Substitutions in a minibinder against transcription elongation factor 1 homolog

The target was the eukaryotic transcription elongation factor 1 homolog: MGKRKSKRKAPTKAKAVMPLDTQFNCPFCNHERVCEVKMDREKNVGYISCRVCSEDFQTNINYLSEPIDVYSDWVDACEQANNA

The starting design was a 72-residue minibinder: SPAAMVKIMRAQLMRFQEANERLLARLKAMAGEDDPEMHRQIRRLEKLIRANEKIIKMWLQWIRRYEALENQ

In silico complex, binder last:
């Protein structure tokens, strides 16, 4: 069994409790893992909302889009509005 | 009061910065891996860290605005 001890490179031993792209922190209220993304593949729209402060956002998506991309678009929109 | 809000915002920002630093440390530990699945996780983590950096900048701007109100 000539192995390098997967123990050094294995990401499975720590907190794999949540994939990074499932639930996100809210940019408005800063509560952890309260923002949920919904991908509507029929309309090509991604939705994200905070269950604590009810802030929400929608943006266009494509076949390659992932929940993190919807979150990133939301944060960009927040940044633009803050600078206006 | 603006002073109370600034203290709350600074505490939240500190925790968020520390969490983001841990994500960056995880990203650096993943660097140089040839595993395709690991590369996908790296890409997602990079996007999350970038988004978090923008949030940190916005909160710093909000803190500075509230501090200006406190000085009035």
């Amino acid at each position: 069994m000539g192995k390098r001890k997967s123990k050094r490179k294995a990401p499975t031993k720590a907190k794999a409790v949540m994939p990074l792209d499932t639930q996100f922190n809210c940019p408005f209220c800063n509560h952890e893992r309260v923002c949920e993304v919904k991908m509507d593949r029929e309309k090509n729209v991604g939705y994200i909302s905070c269950r604590v402060c009810s802030e929400d956002f929608q943006t266009n998506i494509n076949y390659l889009s992932e929940p993190i991309d919807v979150y990133s678009d939301w944060v960009d929109a927040c940044e633009q509005a803050n600078n206006a | 009061s603006p002073a109370a809000m600034v203290k709350i915002m600074r505490a939240q920002l500190m925790r968020f910065q520390e969490a983001n630093e841990r994500l960056l440390a995880r990203l650096k530990a993943m660097a140089g891996e040839d595993d395709p699945e690991m590369h996908r996780q790296i890409r997602r983590l990079e996007k999350l860290i970038r988004a978090n950096e923008k949030i940190i900048k916005m909160w710093l701007q909000w803190i500075r605005r509230y501090e200006a109100l406190e000085n009035q």

All structures and binding outcomes described here were computed predictions rather than measurements.

The first mutant carried E33Q, L45F and K54E. In the starting design, which served as the parent, Glu33 had no steady partner, Leu45 touched target Leu20, and Lys54 lay against target Val75 and Glu79 while forming a salt bridge with Asp76. When the substitutions were introduced, predicted binding was greatly weakened, and they were dropped. No reliable complex emerged, although repulsion between Glu54 and the target's acidic residues was a plausible cause.

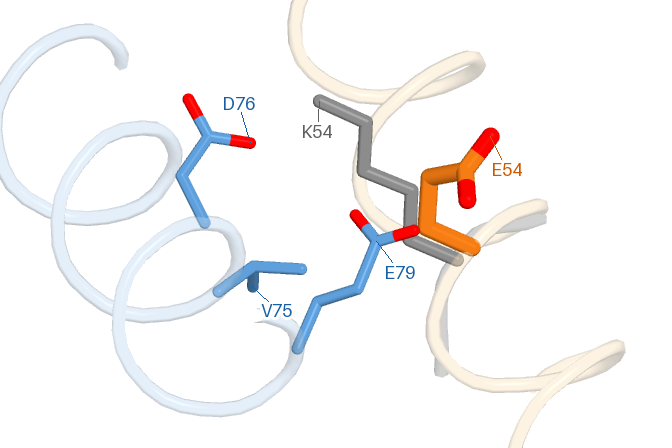
Binder K54E beside target Val75, Asp76 and Glu79, with the old side chain gray, the new one orange and target residues blue. Dashes in these pictures mark polar contacts in a single prediction; the text follows the consensus of the predictions, so the two can differ.

F16Y altered a ring in the binder's first helix that rested on target Asn25. The mutant was predicted to bind about as tightly as the parent, which was retained. Tyr16 hydrogen-bonded to target Asn30 and the Cys26 backbone, perhaps only compensating for the lost packing.

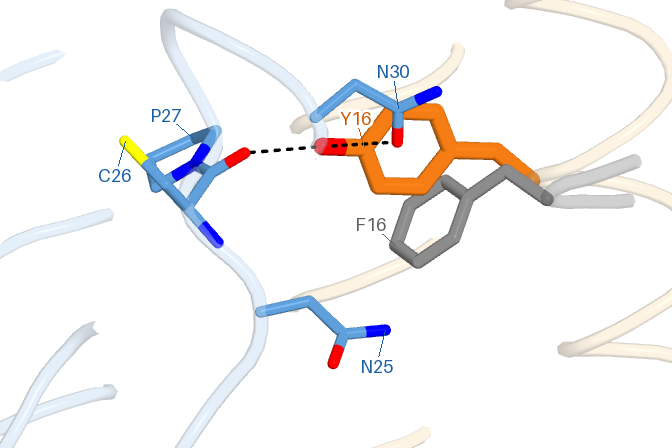
Binder F16Y near target Asn25, Cys26, Pro27 and Asn30.

R15K, K47Y and I55L came together. Arg15 had no steady partner, Lys47 touched target Ile68 and paired with Asp69, and Ile55 sat against target Pro27 and Val75. Computed affinity worsened sharply, and the set was discarded. Without a dependable model of the complex, the loss could not be traced to particular contacts.

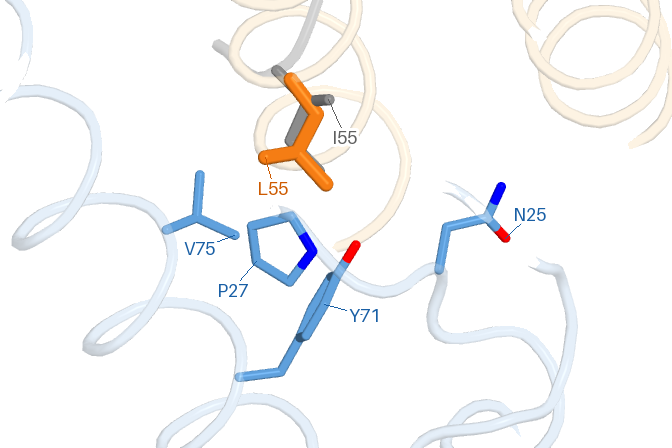
Binder I55L near target Asn25, Pro27, Tyr71 and Val75.

The next mutant combined Q12S, L48F and A51W. Gln12 had made a backbone hydrogen bond with target Asn30, Leu48 had touched target Ile68 and Tyr71, and Ala51 had met target Tyr71 and Val75. Modelled binding fell far below that of the parent, which stayed. No convincing docked arrangement was found; the two large rings may have crowded the target helix.

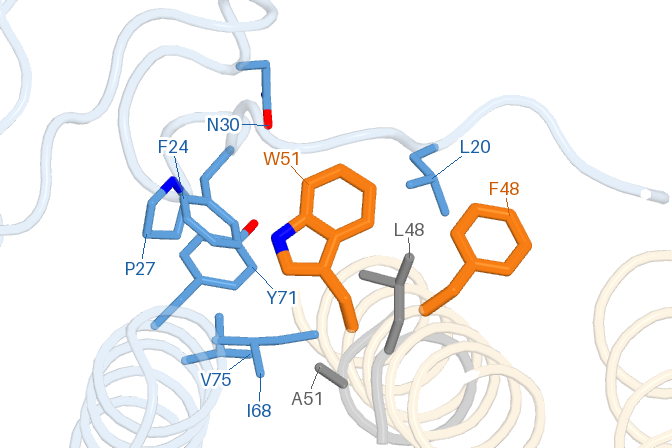
Binder L48F and A51W near target Phe24, Ile68, Tyr71 and Val75.

E33R reversed the charge of a binder loop residue with no lasting target contact. Predicted binding was left essentially unchanged, and Glu33 was kept. Arg33 found no steady partner either, suggesting that charge mattered little there.

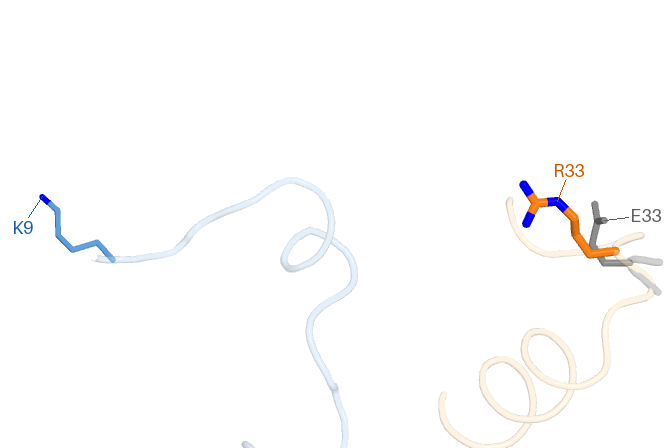
Binder E33R shown with target Lys9.

R65Q replaced an arginine, late in the binder's second helix, that hydrogen-bonded to target Asn82. The mutant was expected to bind about as well as the parent and was not adopted. Gln65 made no persistent contact, so that bond appeared dispensable.

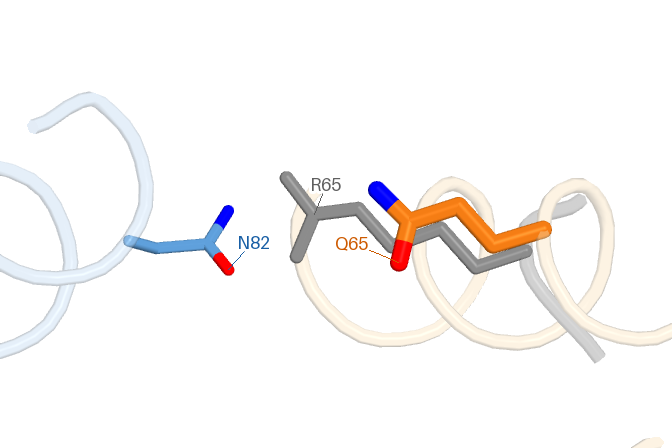
Binder R65Q shown with target Asn82.

L48F, I55V and R65K changed the leucine on target Ile68 and Tyr71, the isoleucine on target Pro27 and Val75, and the arginine bonded to target Asn82. Predicted affinity worsened, and the parent stood. Phe48 additionally reached target Leu20 and Phe24, Val55 kept the same partners, and Lys65 had none. Binder Met58 lost target Glu79, hinting that the redistributed bulk had disturbed the seating of the helix.

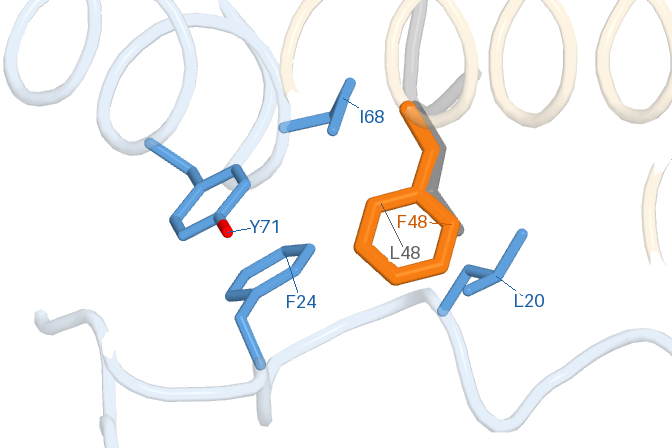
Binder L48F near target Leu20, Phe24, Ile68 and Tyr71.

Q12S, A51M and Q61T affected glutamines bonded to target Asn30 and Asn82, and the alanine against target Tyr71 and Val75. Modelled binding moved downward, and none was kept. Ser12 only grazed target Asn30, Thr61 touched target Asn82 without the hydrogen bond, and Met51 met target Ser72 and Val75. Binder Leu48 lost target Ile68, possibly because the longer residue at 51 held the helices apart.

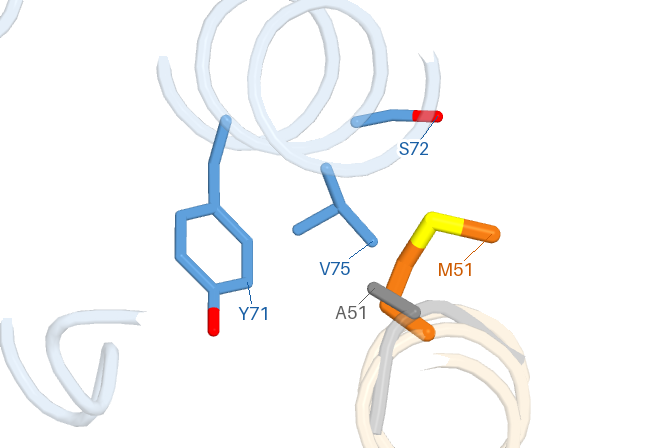
Binder A51M near target Tyr71, Ser72 and Val75.

R44F replaced an arginine in the second helix that formed salt bridges with target Asp21 and Glu66. When it was introduced, predicted binding improved, and this mutant became the parent. Phe44 settled against target Leu20, Phe24 and Ile68. Covering this nonpolar patch was probably worth more than the salt bridges, which often contribute little when exposed to water.

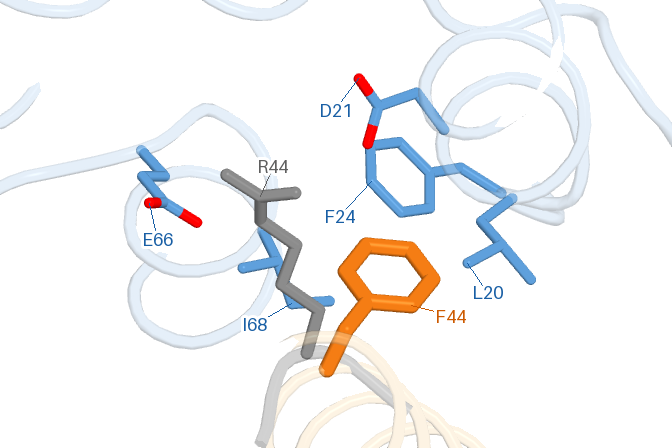
Binder R44F near target Leu20, Asp21, Phe24, Glu66 and Ile68.

L23R, L48I and I55V were made in the new parent, where Leu23 brushed target Gln23, Leu48 touched target Phe24 and Ile68, and Ile55 met target Pro27 and Val75. The mutant was predicted to bind less tightly and was set aside. Arg23 had no steady contact, while Ile48 and Val55 kept the same partners, perhaps with a poorer fit. Binder Lys54 also lost a salt bridge to target Glu79.

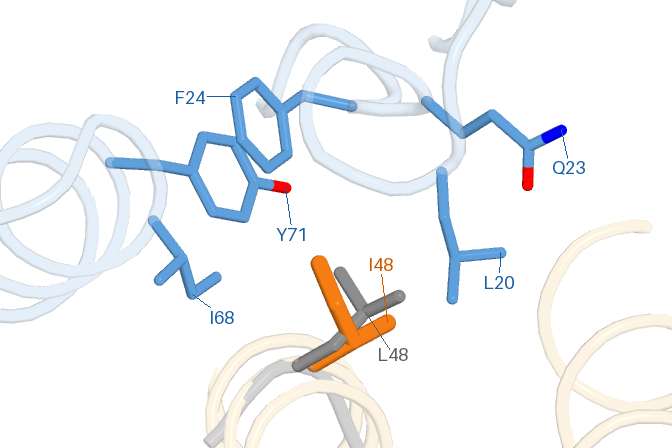
Binder L48I near target Leu20, Phe24, Ile68 and Tyr71.

F16M, M58Y and W62Y followed. Phe16 had rested on target Asn25, Met58 had spanned target Cys78, Glu79 and Asn82, and Trp62 had hydrogen-bonded to that same Asn82. Computed affinity declined, leaving the parent in place. Met16 moved to target Asn30, Tyr58 retained only target Asn82, and Tyr62 disengaged. A rigid ring at 58 may have followed the target helix less well than flexible methionine.

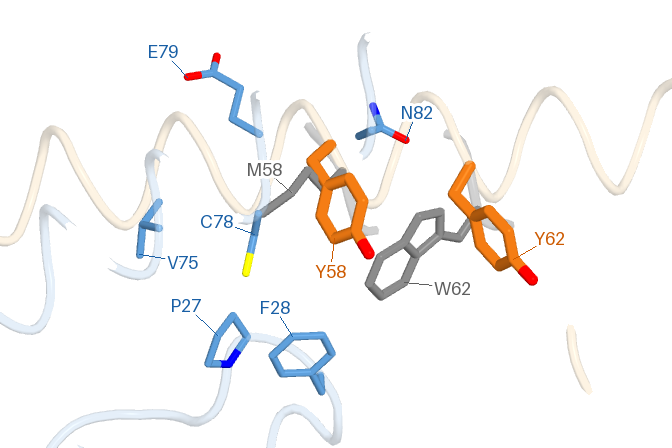
Binder M58Y and W62Y near target Phe28, Cys78, Glu79 and Asn82.

Another mutant joined Q12H, E37A and W59M. Gln12 had skimmed target Cys29, Asn30 and His31, Glu37 had no steady partner, and Trp59 had touched target Cys29 and Asn30 while bonding to the Pro27 backbone. Modelled binding moved neither up nor down appreciably, so the parent remained. His12 and Met59 both lay against target Asn30, and a new salt bridge from binder Arg15 to target Glu32 may have offset the lost hydrogen bond.

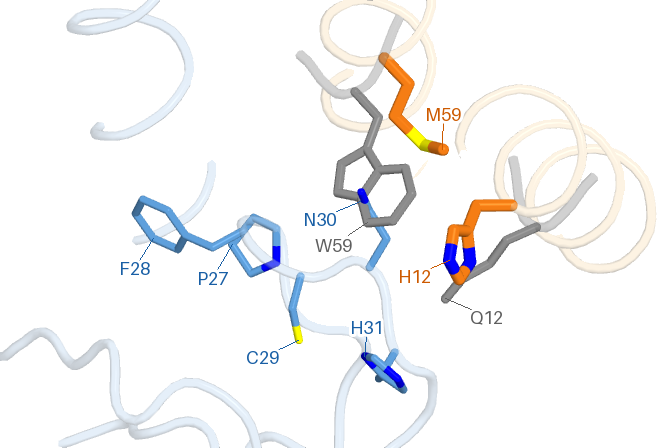
Binder W59M and Q12H beside target Pro27 through His31.

Q12N, F16T and K47R changed the glutamine skimming that target loop, the ring on target Asn25, and the lysine on target Ile68 and Asp69. Together they greatly weakened predicted binding and were rejected. Arg47 preserved the lysine's contacts, and Asn12 and Thr16 hydrogen-bonded to target Asn30, but binder Trp59 lost target Pro27 and Cys29. Removing the ring at 16 may have loosened the hold on the loop.

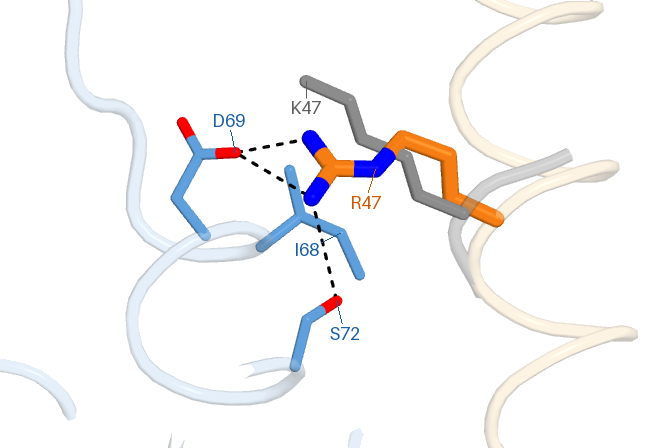
Binder K47R near target Ile68, Asp69 and Ser72.

A19E added a charge at a first-helix position with no steady target contact. The mutant was predicted to bind about as tightly as the parent and was not carried forward. Glu19 lay near the like-charged target Glu32, the binder shifted, and its Leu48 lost target Phe24. These contacts did not explain the absence of a penalty.

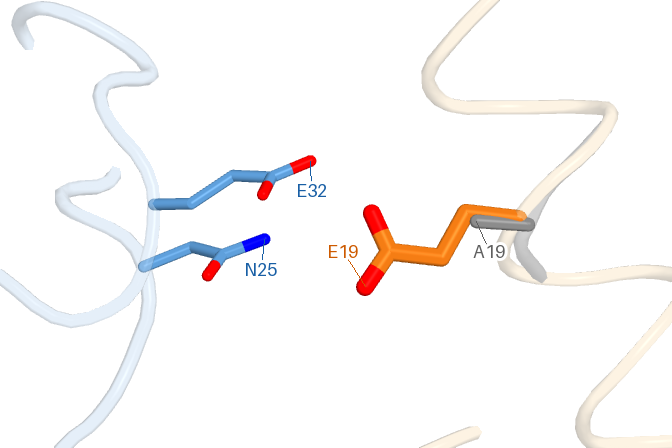
Binder A19E near target Asn25 and Glu32.

Q12G, F16S and M58H replaced residues that respectively grazed target Cys29 to His31, touched target Asn25, and covered target Cys78, Glu79 and Asn82. Expected affinity dropped steeply, and the parent was kept. Gly12 made a backbone hydrogen bond with target Asn30, which Ser16 scarcely reached, and His58 held only target Asn82. Binder Trp59 again lost target Pro27 and Cys29. Reduced packing on both loop and helix was the likely cause.

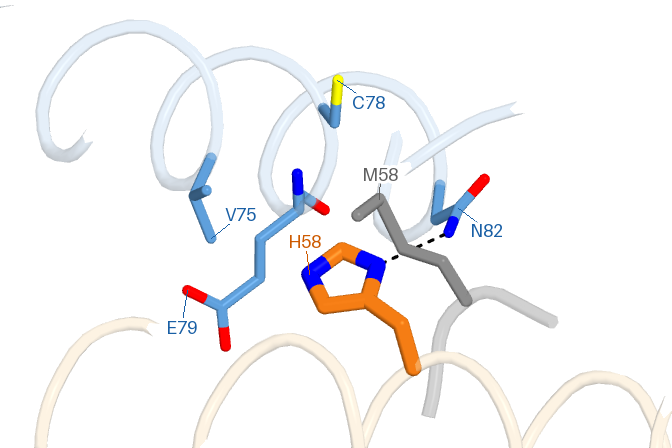
Binder M58H near target Val75, Cys78, Glu79 and Asn82.

K47N alone exchanged the lysine that lay along target Ile68 and paired with Asp69. Modelled binding moved far downward, and Lys47 stayed. Asn47 still touched target Ile68 but, being short and neutral, could not form the salt bridge. This ion pair therefore appeared important, although the lysine's long aliphatic stem may also have contributed.

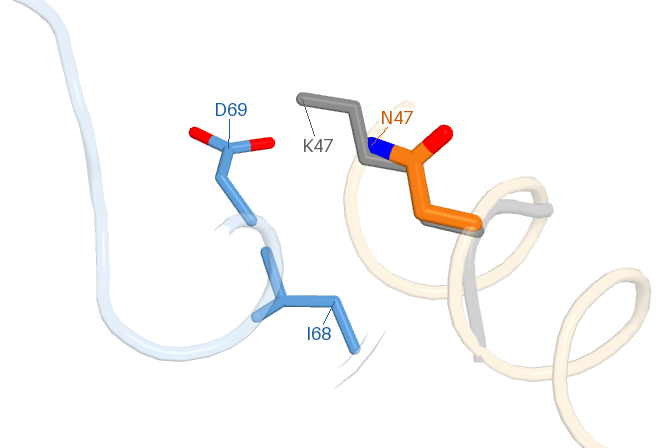
Binder K47N near target Ile68 and Asp69.

R26T, W59H and R65S were then combined. Arg26 had no lasting contact, Trp59 engaged target Pro27, Cys29 and Asn30, and Arg65 now only brushed target Asn82. With these substitutions predicted binding improved, giving a new parent. His59 kept the hydrogen bond to the target Pro27 backbone, while Thr26 and Ser65 had no steady partners. Binder Gln41 gained target Met18, but other packing was lost, and the contacts gave no clear reason for the gain.

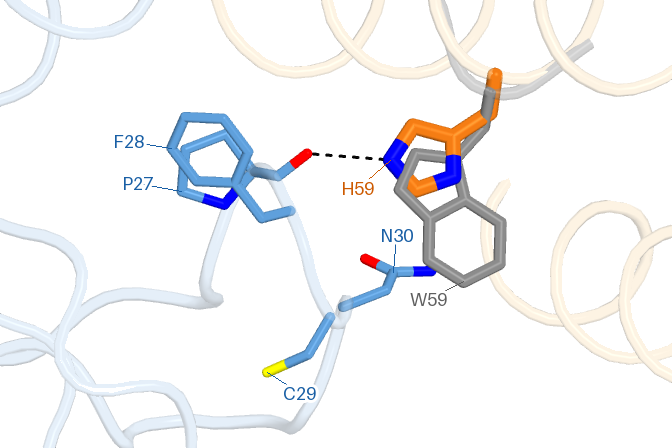
Binder W59H near target Pro27, Phe28, Cys29 and Asn30.

Q12R replaced a glutamine that, in this parent, hydrogen-bonded to the backbone of target Cys29. The mutant was predicted to bind less tightly and was discarded. Arg12 made only glancing contact with target Cys29, Asn30 and His31, and binder Trp62 lost target Phe28. The long, charged side chain probably could not reproduce the glutamine's bonding geometry.

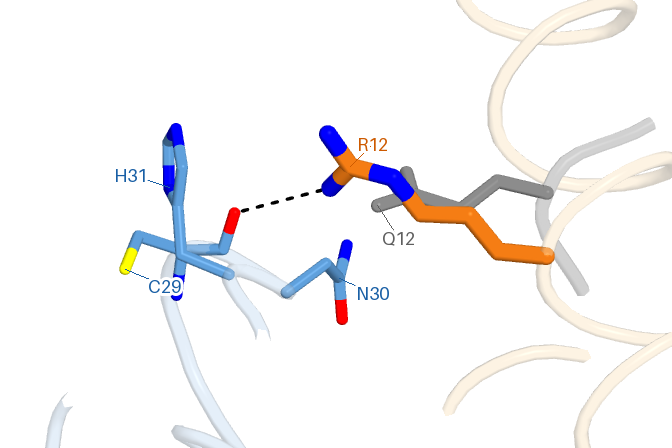
Binder Q12R near target Cys29, Asn30 and His31.

F16W, M38A and S65R changed a ring now resting on target Asn30 and two residues without steady contacts. Computed affinity improved, and all three were kept. Trp16 lay against target Asn25 and Cys26 and hydrogen-bonded to Asn30, while the restored Arg65 bonded to the side chain and backbone of target Asn82. Binder His59 lost its bond to target Pro27. An indole, offering both a broad face and a hydrogen bond donor, plausibly suited the loop, though its contribution was not isolated.

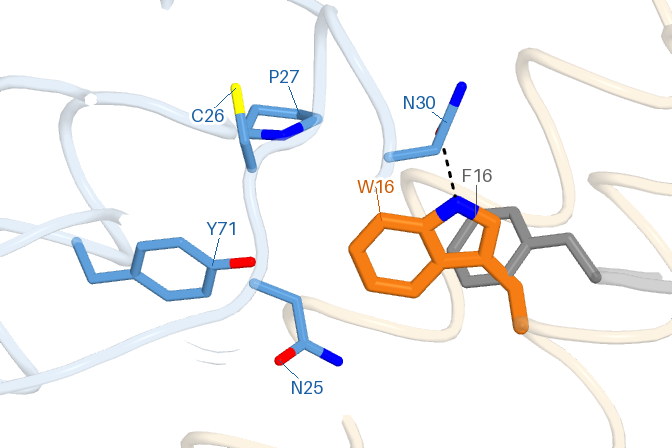
Binder F16W near target Asn25, Cys26, Pro27 and Asn30.

This mutant was the best overall and was predicted to bind far better than the starting design, with a confidently modelled interface. It differed from the start by F16W, R26T, M38A, R44F and W59H: SPAAMVKIMRAQLMRWQEANERLLATLKAMAGEDDPEAHRQIRFLEKLIRANEKIIKMHLQWIRRYEALENQ

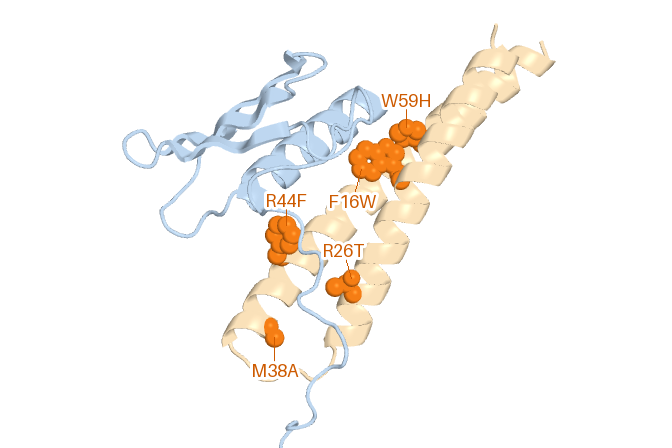
The final complex, with the target pale blue, the binder pale orange and side chains that differ from the start as orange spheres.

For this target, the predictions favored a binder helix with a closely fitted nonpolar face. Phe44, the only gain isolated by a single substitution, covered the patch around target Phe24 and Ile68. Binder Leu48, Ala51, Ile55 and Met58 continued that face across target Ile68, Tyr71, Val75, Pro27 and Cys78. Every mutant altering these four fared worse, though always with other substitutions present, so bulk at 51, rings at 58 and reshaping at 48 or 55 seemed best avoided. Alongside this face, the models favored Lys47 opposite target Asp69 and, less certainly, Lys54 opposite target Asp76, and they disfavored a short neutral residue at 47.

At the target loop from Asn25 to Asn30, the predictions favored an aromatic residue at binder position 16, with tryptophan in the best design, whereas mutants carrying small polar residues there fared much worse. Glutamine was preferred to arginine at 12. Binder Gln61, Trp62 and Arg65 supplied hydrogen bonds to target Asn82, although position 65, like 59, tolerated replacement.